# Shaping a nanobody against FliS

How does a binder cover the greasy faces of several helices while satisfying the charged and polar groups among them? That is the problem at this site on FliS, a flagellar secretion chaperone from Negativicutes, where leucine, methionine and phenylalanine lie close to arginine, lysine and glutamate.

Target sequence: MVNAAAEAYKRQQIMTATPEALTLMLYNGALRFMSEGKEALEKKDYESANNSIIKAEKIITEFRVTLDFNYEISHQLLPLYNYVYDCLVQGNLASDTAKIDEAAGIIRELRDAWAQAMKKARAEKSGESLESAAPPMPEISTTPPPEGA

Starting nanobody: QVQLQESGGGLVQAGGSLRLSCAASGRTFGIYIMGWFRKAPGKEREFVAAIILFVEETYYADSVKGRFAFSRDNAKNTVYLQMNSLKPEDTAVYYCVAIRLLGAGGLGGTYERYWGQGTQVTVSS

This is the structural model for those sequences.
Amino acid sequence: MVNAAAEAYKRQQIMTATPEALTLMLYNGALRFMSEGKEALEKKDYESANNSIIKAEKIITEFRVTLDFNYEISHQLLPLYNYVYDCLVQGNLASDTAKIDEAAGIIRELRDAWAQAMKKARAEKSGESLESAAPPMPEISTTPPPEGA
Amino acid sequence: QVQLQESGGGLVQAGGSLRLSCAASGRTFGIYIMGWFRKAPGKEREFVAAIILFVEETYYADSVKGRFAFSRDNAKNTVYLQMNSLKPEDTAVYYCVAIRLLGAGGLGGTYERYWGQGTQVTVSS
């Protein structure tokens, strides 16, 4: 796969996106659905809230079921995704926006780590022709999910 | 492997409408993006539209924005491109594309791109 220069038309970038760029788009999508779900709960629009929160849950489920456990980081990600999923389910069931915020906080942290890893990879690539560059490695917080939250 | 089958092309008068469809079959789990490109004679292949399925975000080229609309069949793995207010400049072979990604949200994701065979759209002036 040949990587295109960063000046490419954003819409074309979607169809040439790296796995890491697609992952970032999915993190942002999950955060958007969580925000929409929270806003709907605040308006007591429970149908819209359920619809939005379930869309976030579907993204988290895809992350969990497609993890590649040949990578050690996947063992760290699985419990985070499990906790996020539980927060979303509990937040939806109890109309608890604090649980939605907790889920969003964890995903935002993962997204930010992923974005930083991509930024480092792009900086290295722009400096020369690094044909063998490894996929970016996100830096993940070592703080475990709160128990019983 | 994923197989993509386009349909719905044809000849239409300027100002008219067509609806393209693209059905994905085979190993369709993990498809995150479906989209359309077009190729006119003497021009480079051009992005038209795409949807990121799980986040339900659609993207359009500026030249088609407001005239073309993505939608999905209630039956899974089929997307549509509704093309309204067609212009002679829209004449091209339209290709469906699907992006399959395993390991999203982790490292080592495998990234596969699949193209359909294309469907001809001809807009007469």

All structures here are models, and every verdict on binding is computed rather than measured. Each round makes one or two swaps in the baseline, the best design so far, and is compared with it. Numbering is sequential along each chain and follows no antibody scheme.

## Round 1: F54H/L101W

What happens with histidine in CDR2 and tryptophan in CDR3?

Result: Predicted binding is weaker. In the baseline, binder F54 rests against target E62, and binder L101 against target P19 and L22. The variant cannot be placed reliably, so contacts cannot show which swap is responsible. Neither is kept.

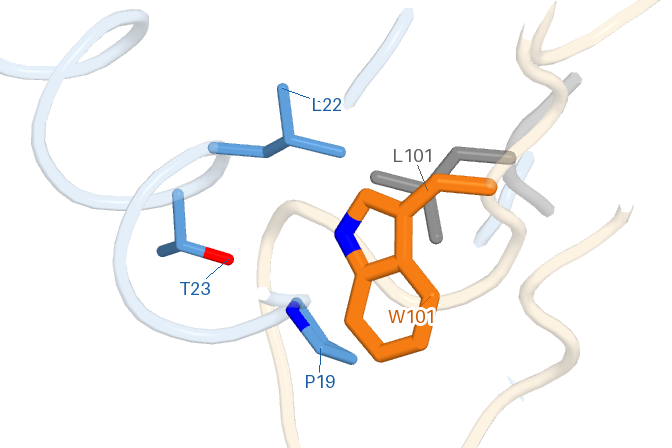
L101W beside target P19, L22 and T23, with the old side chain gray, the new one orange and target residues blue. Here and below, any dashes link polar atoms that lie close in one sampled model; only those that persist from model to model count as bonds in the text.

## Round 2: A104I/G105N

How does CDR3 respond when two small neighbours grow?

Result: The modelled interface improves, and both swaps enter the baseline. Binder A104 touches target F63, whereas I104 also reaches L26 and T66 and makes a backbone hydrogen bond to T23. Binder N105 trades glycine's backbone hydrogen bond to target Y81 for contact with L67. Fuller coverage of nonpolar surface probably helps, though the credit belongs to the pair.

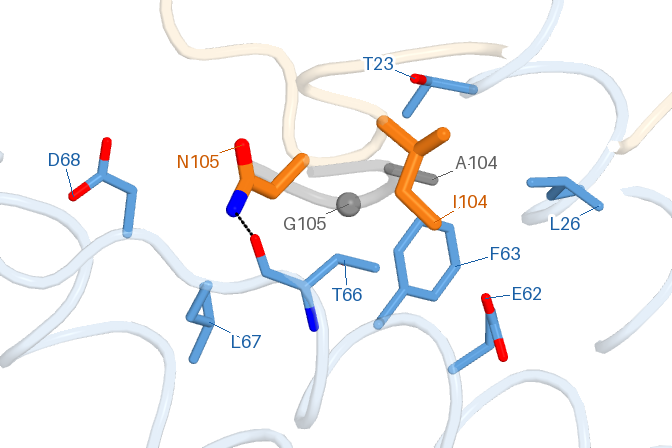
A104I/G105N among target T23, L26, F63, T66 and L67.

## Round 3: G30S

Does serine in place of a CDR1 glycine matter?

Result: Predicted binding is essentially unchanged. Binder G30 has no lasting contact, and S30 only grazes target E62 and T66, apparently too lightly to count. The baseline keeps glycine.

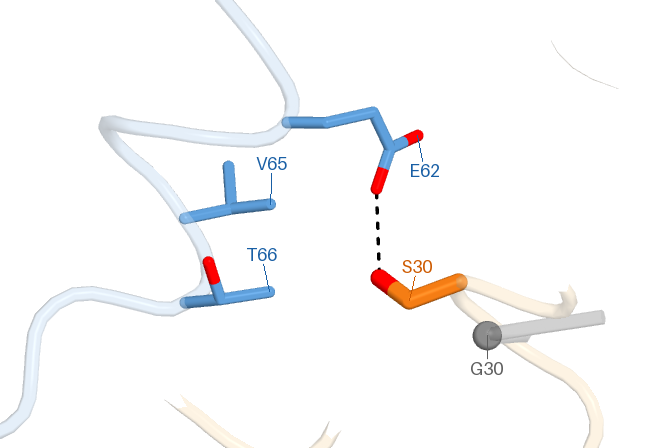
G30S near target E62, V65 and T66.

## Round 4: V55T

What follows when a methyl group in CDR2 becomes a hydroxyl?

Result: The variant is predicted to bind more tightly and becomes the baseline. Like valine, binder T55 sits against target L26 and G29, with a backbone hydrogen bond to R32. Elsewhere, binder F54, L107 and Y111 gain contacts with target K58, Y71 and M15, respectively, while binder E57 loses its salt bridge to target R32. The unchanged local contacts do not explain the gain.

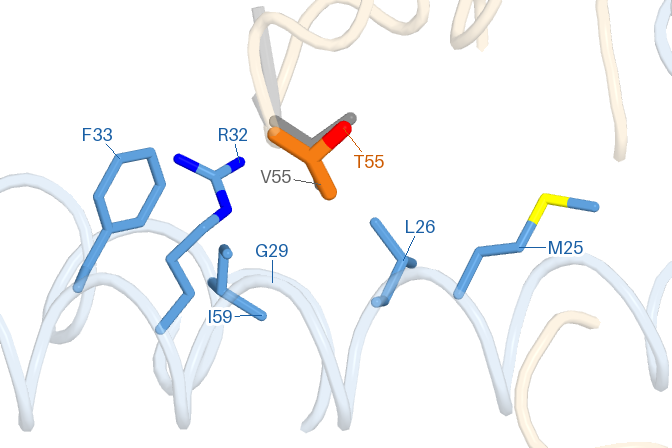
V55T with target L26, G29, R32 and F33.

## Round 5: I52F

How does an aromatic ring fare at CDR2 position 52?

Result: This is a poorer predicted binder, so I52 stays. Phenylalanine retains isoleucine's contacts with target I14 and M25 and adds L22 and L26. However, binder Y32 loses target L22, and binder Y111 loses target M15. The ring may win its extra contacts by unsettling other residues.

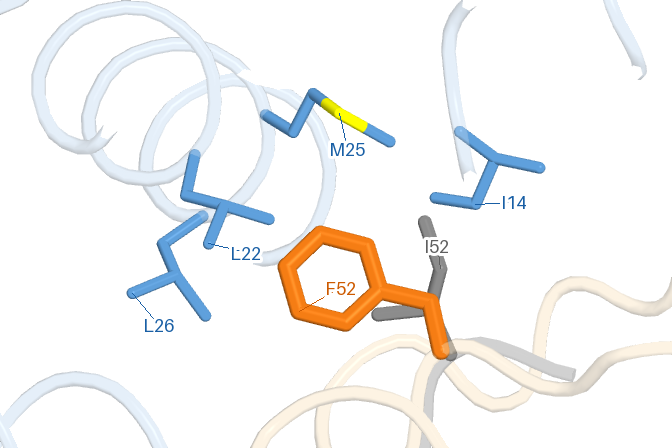
I52F amid target I14, L22, M25 and L26.

## Round 6: G109W

What if a CDR3 glycine becomes tryptophan?

Result: Predicted binding is much weaker, and the swap is dropped. Binder G109 merely brushes target P19, while W109 lies against T23, F63 and Y81. The nanobody shifts, and its Y32 loses both packing and a hydrogen bond with target E62. Housing the large ring seems to cost established interactions.

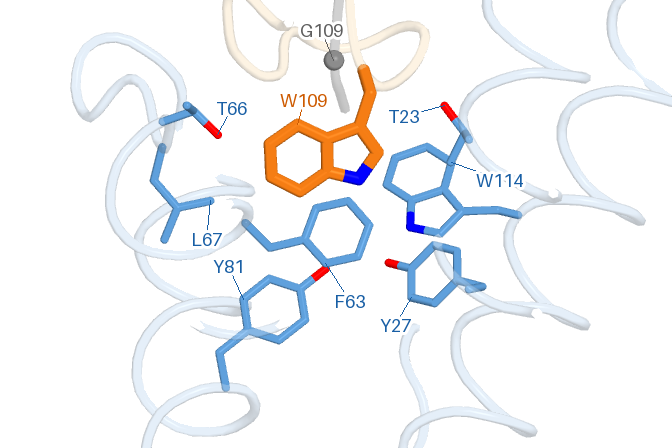
G109W near target T23, F63 and Y81, with the old binder laid onto the new pose.

## Round 7: Y32L/I33M

What do leucine and methionine do side by side in CDR1?

Result: The modelled interface deteriorates sharply, and the baseline stands. Binder L32 touches target L26 and E62 but lacks tyrosine's L22 contact and hydrogen bond to E62. Binder M33 extends beyond target I14 to M15 and M25. The nanobody repositions, and its T55 leaves target L26 and G29. Either the lost polar anchor or the longer side chain could be responsible.

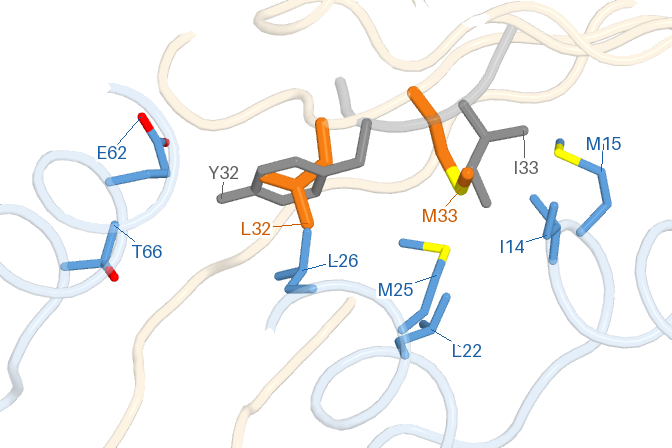
Y32L/I33M with target I14, M15, L22, M25, L26 and E62.

## Round 8: E57F/L101F

How does the design take a new phenylalanine in both CDR2 and CDR3?

Result: The pair is predicted to be severely damaging and is discarded. Beforehand, binder E57 only skims target R32, and binder L101 meets target P19 and L22. No dependable bound arrangement emerges afterwards, leaving the cause unresolved.

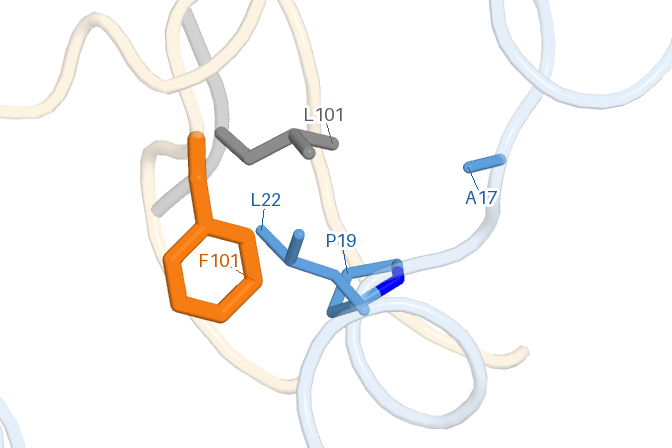
L101F near target A17, P19 and L22, with the variant laid onto the earlier design's pose.

## Round 9: Y32F/G106T

What comes of removing a hydroxyl in CDR1 and adding threonine in CDR3?

Result: The variant is predicted to bind more weakly, and neither swap stays. Binder F32 adds contacts with target L26 and T66 but cannot hydrogen-bond to E62. Binder T106 leans on target Y71, where glycine has only faint contacts, and neighbouring binder residues I104 and N105 lose their hold on target T66. Lost hydrogen bonds may outweigh the added packing.

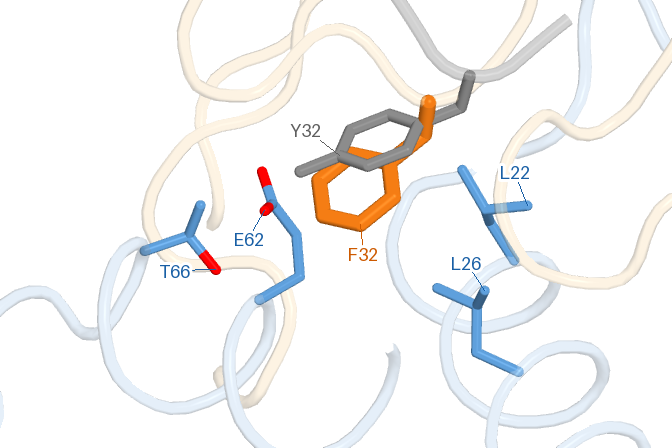
Y32F beside target L22, L26, E62 and T66.

## Round 10: F54Y/I104E

What is the effect of a hydroxyl in CDR2 and a negative charge in CDR3?

Result: This is a far poorer predicted binder, so the baseline holds. Binder Y54 hydrogen-bonds to target E62 but gives up phenylalanine's contacts with K58 and I59. Binder E104 keeps target T66 and loses F63, while binder N105 loses hydrogen bonds to both. A carboxylate plausibly suits this greasy patch poorly, although its effect is not isolated.

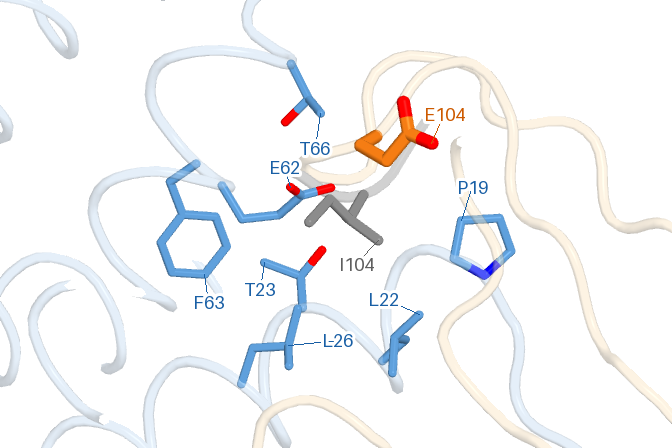
I104E among target L26, E62, F63 and T66.

## Round 11: G106A/Y111F

What if CDR3 gains a methyl group and sheds a hydroxyl?

Result: The modelled interface deteriorates, and both swaps are set aside. Binder A106 reaches target Y71 in place of glycine's glancing contacts. Binder Y111 lies against target M15 and T16 and hydrogen-bonds to the M15 backbone, whereas F111 scarcely reaches A17. The missing hydroxyl or a less flexible loop could explain the decline.

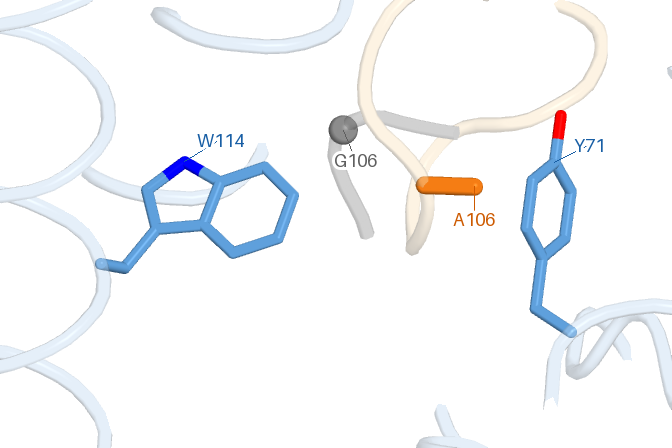
G106A near target Y71 and W114, with the old binder laid onto the new pose.

## Round 12: F29W/Y111F

How does Y111F behave alongside a larger ring in CDR1?

Result: Predicted binding is far weaker, leaving the baseline unchanged. Binder W29 firms up a marginal contact with target V65, while binder F111 abandons target M15 and T16 for P19, L22 and L26. The nanobody moves, and its Y32 loses target E62. Both designs carrying Y111F decline, but neither tests it alone.

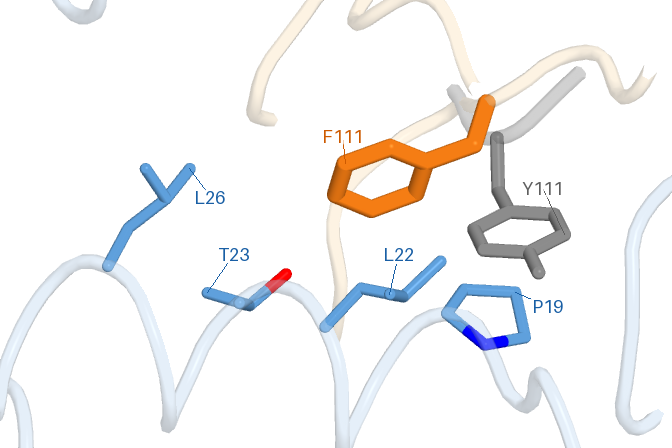
Y111F near target P19, L22, T23 and L26, with the old binder laid onto the new pose.

## Round 13: I52F/L107R

What happens when I52F is paired with arginine in CDR3?

Result: The combination is predicted to be damaging and is not kept. Binder F52 again adds target L22 and L26, with the same losses elsewhere as in round 5. Binder R107 still touches target Y71 but loses leucine's backbone hydrogen bond to it and contact with M137. Because I52F is unfavourable alone, arginine's share is unclear.

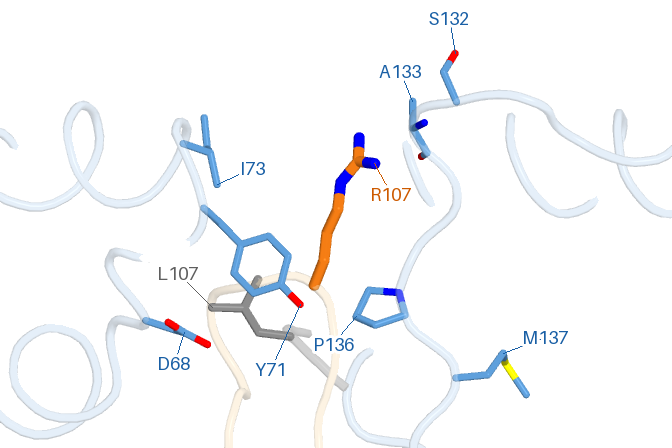
L107R beside target Y71, I73 and M137.

## Round 14: F54L/L101Y

What if CDR2 gives up a ring while CDR3 acquires one?

Result: Predicted binding is much stronger, and both swaps join the baseline. Binder L54 keeps target E62 and exchanges K58 and I59 for L26. Binder Y101 preserves leucine's contacts with target P19 and L22 and adds a hydrogen bond to the A17 backbone. Binder I104 also gains target L26, although binder Y111 loses target M15. Closer packing around L26 and a well-placed hydroxyl may both contribute. Phenylalanine and tryptophan at 101 lack that hydroxyl, but each comes with a different partner swap.

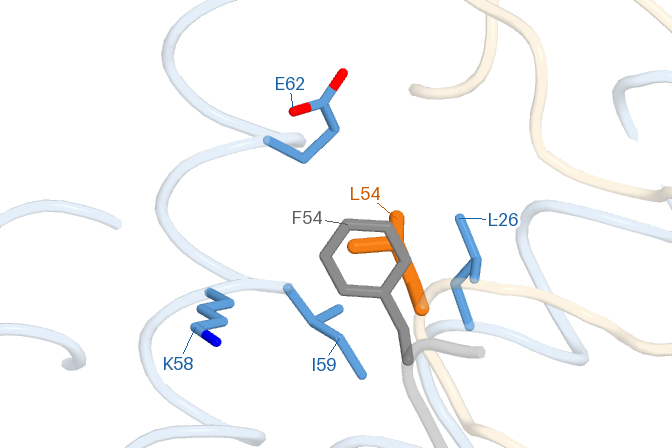
F54L with target L26, K58, I59 and E62.

## Round 15: L54N/R113Y

How do asparagine in CDR2 and tyrosine at the end of CDR3 compare with the baseline?

Result: The variant is predicted to bind more weakly, and neither swap is retained. Binder N54 keeps target L26 but loses E62, and binder I104 loses target L26. Binder Y113 preserves arginine's hydrogen bond to the target M15 backbone and adds packing there. The losses tentatively point to the polar amide at 54.

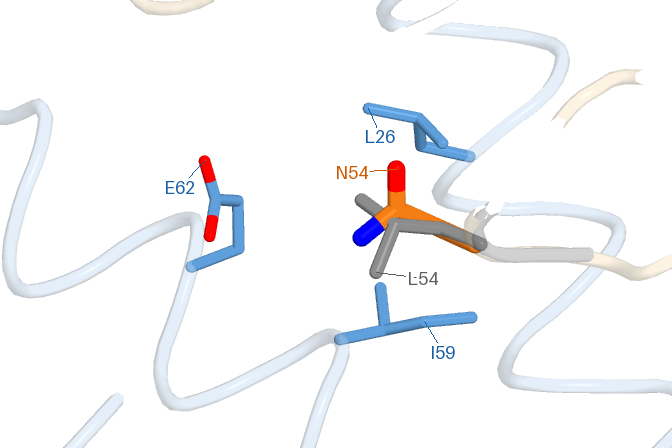
L54N beside target L26, I59 and E62.

## Which design comes out ahead?

The round 14 design, carrying F54L/V55T/L101Y/A104I/G105N, is a far better predicted binder than the start, and its interface is modelled with confidence.

Final sequence: QVQLQESGGGLVQAGGSLRLSCAASGRTFGIYIMGWFRKAPGKEREFVAAIILLTEETYYADSVKGRFAFSRDNAKNTVYLQMNSLKPEDTAVYYCVAIRYLGINGLGGTYERYWGQGTQVTVSS

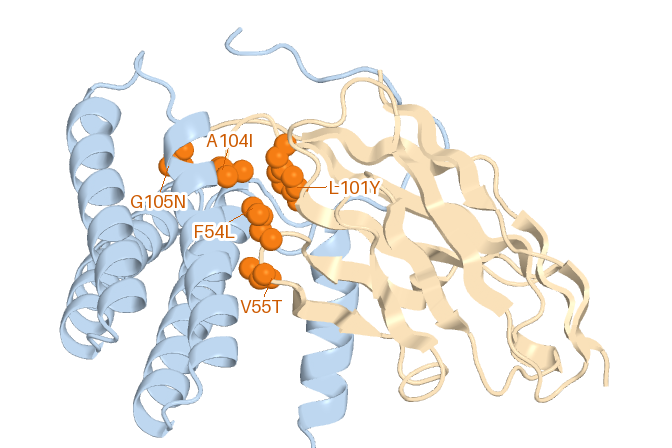
The whole final complex, with the target pale blue, the binder pale orange and side chains that differ from the start as orange spheres.

## What does this target want from a binder?

The predictions favor moderately sized aliphatic side chains on the nonpolar helix faces: binder I52 against target I14 and M25, binder L54 against target L26, and binder I104 against target L26 and F63. At binder position 55, threonine is preferred to valine. Binder I33, F37, F47, V97 and I99 surround target M15, though most of these go untested.

Polar groups appear most useful where they have a partner and the side chain also packs. Binder Y32 hydrogen-bonds to target E62, binder Y101 to the target A17 backbone, and binder N105 to target T66, Y81 and the F63 backbone. Binder G106 and L107 use their own backbones to hold target T23 and Y71, respectively. Salt bridges link binder E56 to target K55 and binder D62 to target R11.

The predictions disfavor phenylalanine at binder position 52 and especially tryptophan at 109, each tested alone. Paired swaps argue less firmly against a negative charge at 104, polar side chains at 54, enlarging G106, or replacing Y32 or Y111. Several variants gain contacts yet lose predicted affinity, so the models favor added packing that leaves the nanobody seated in place.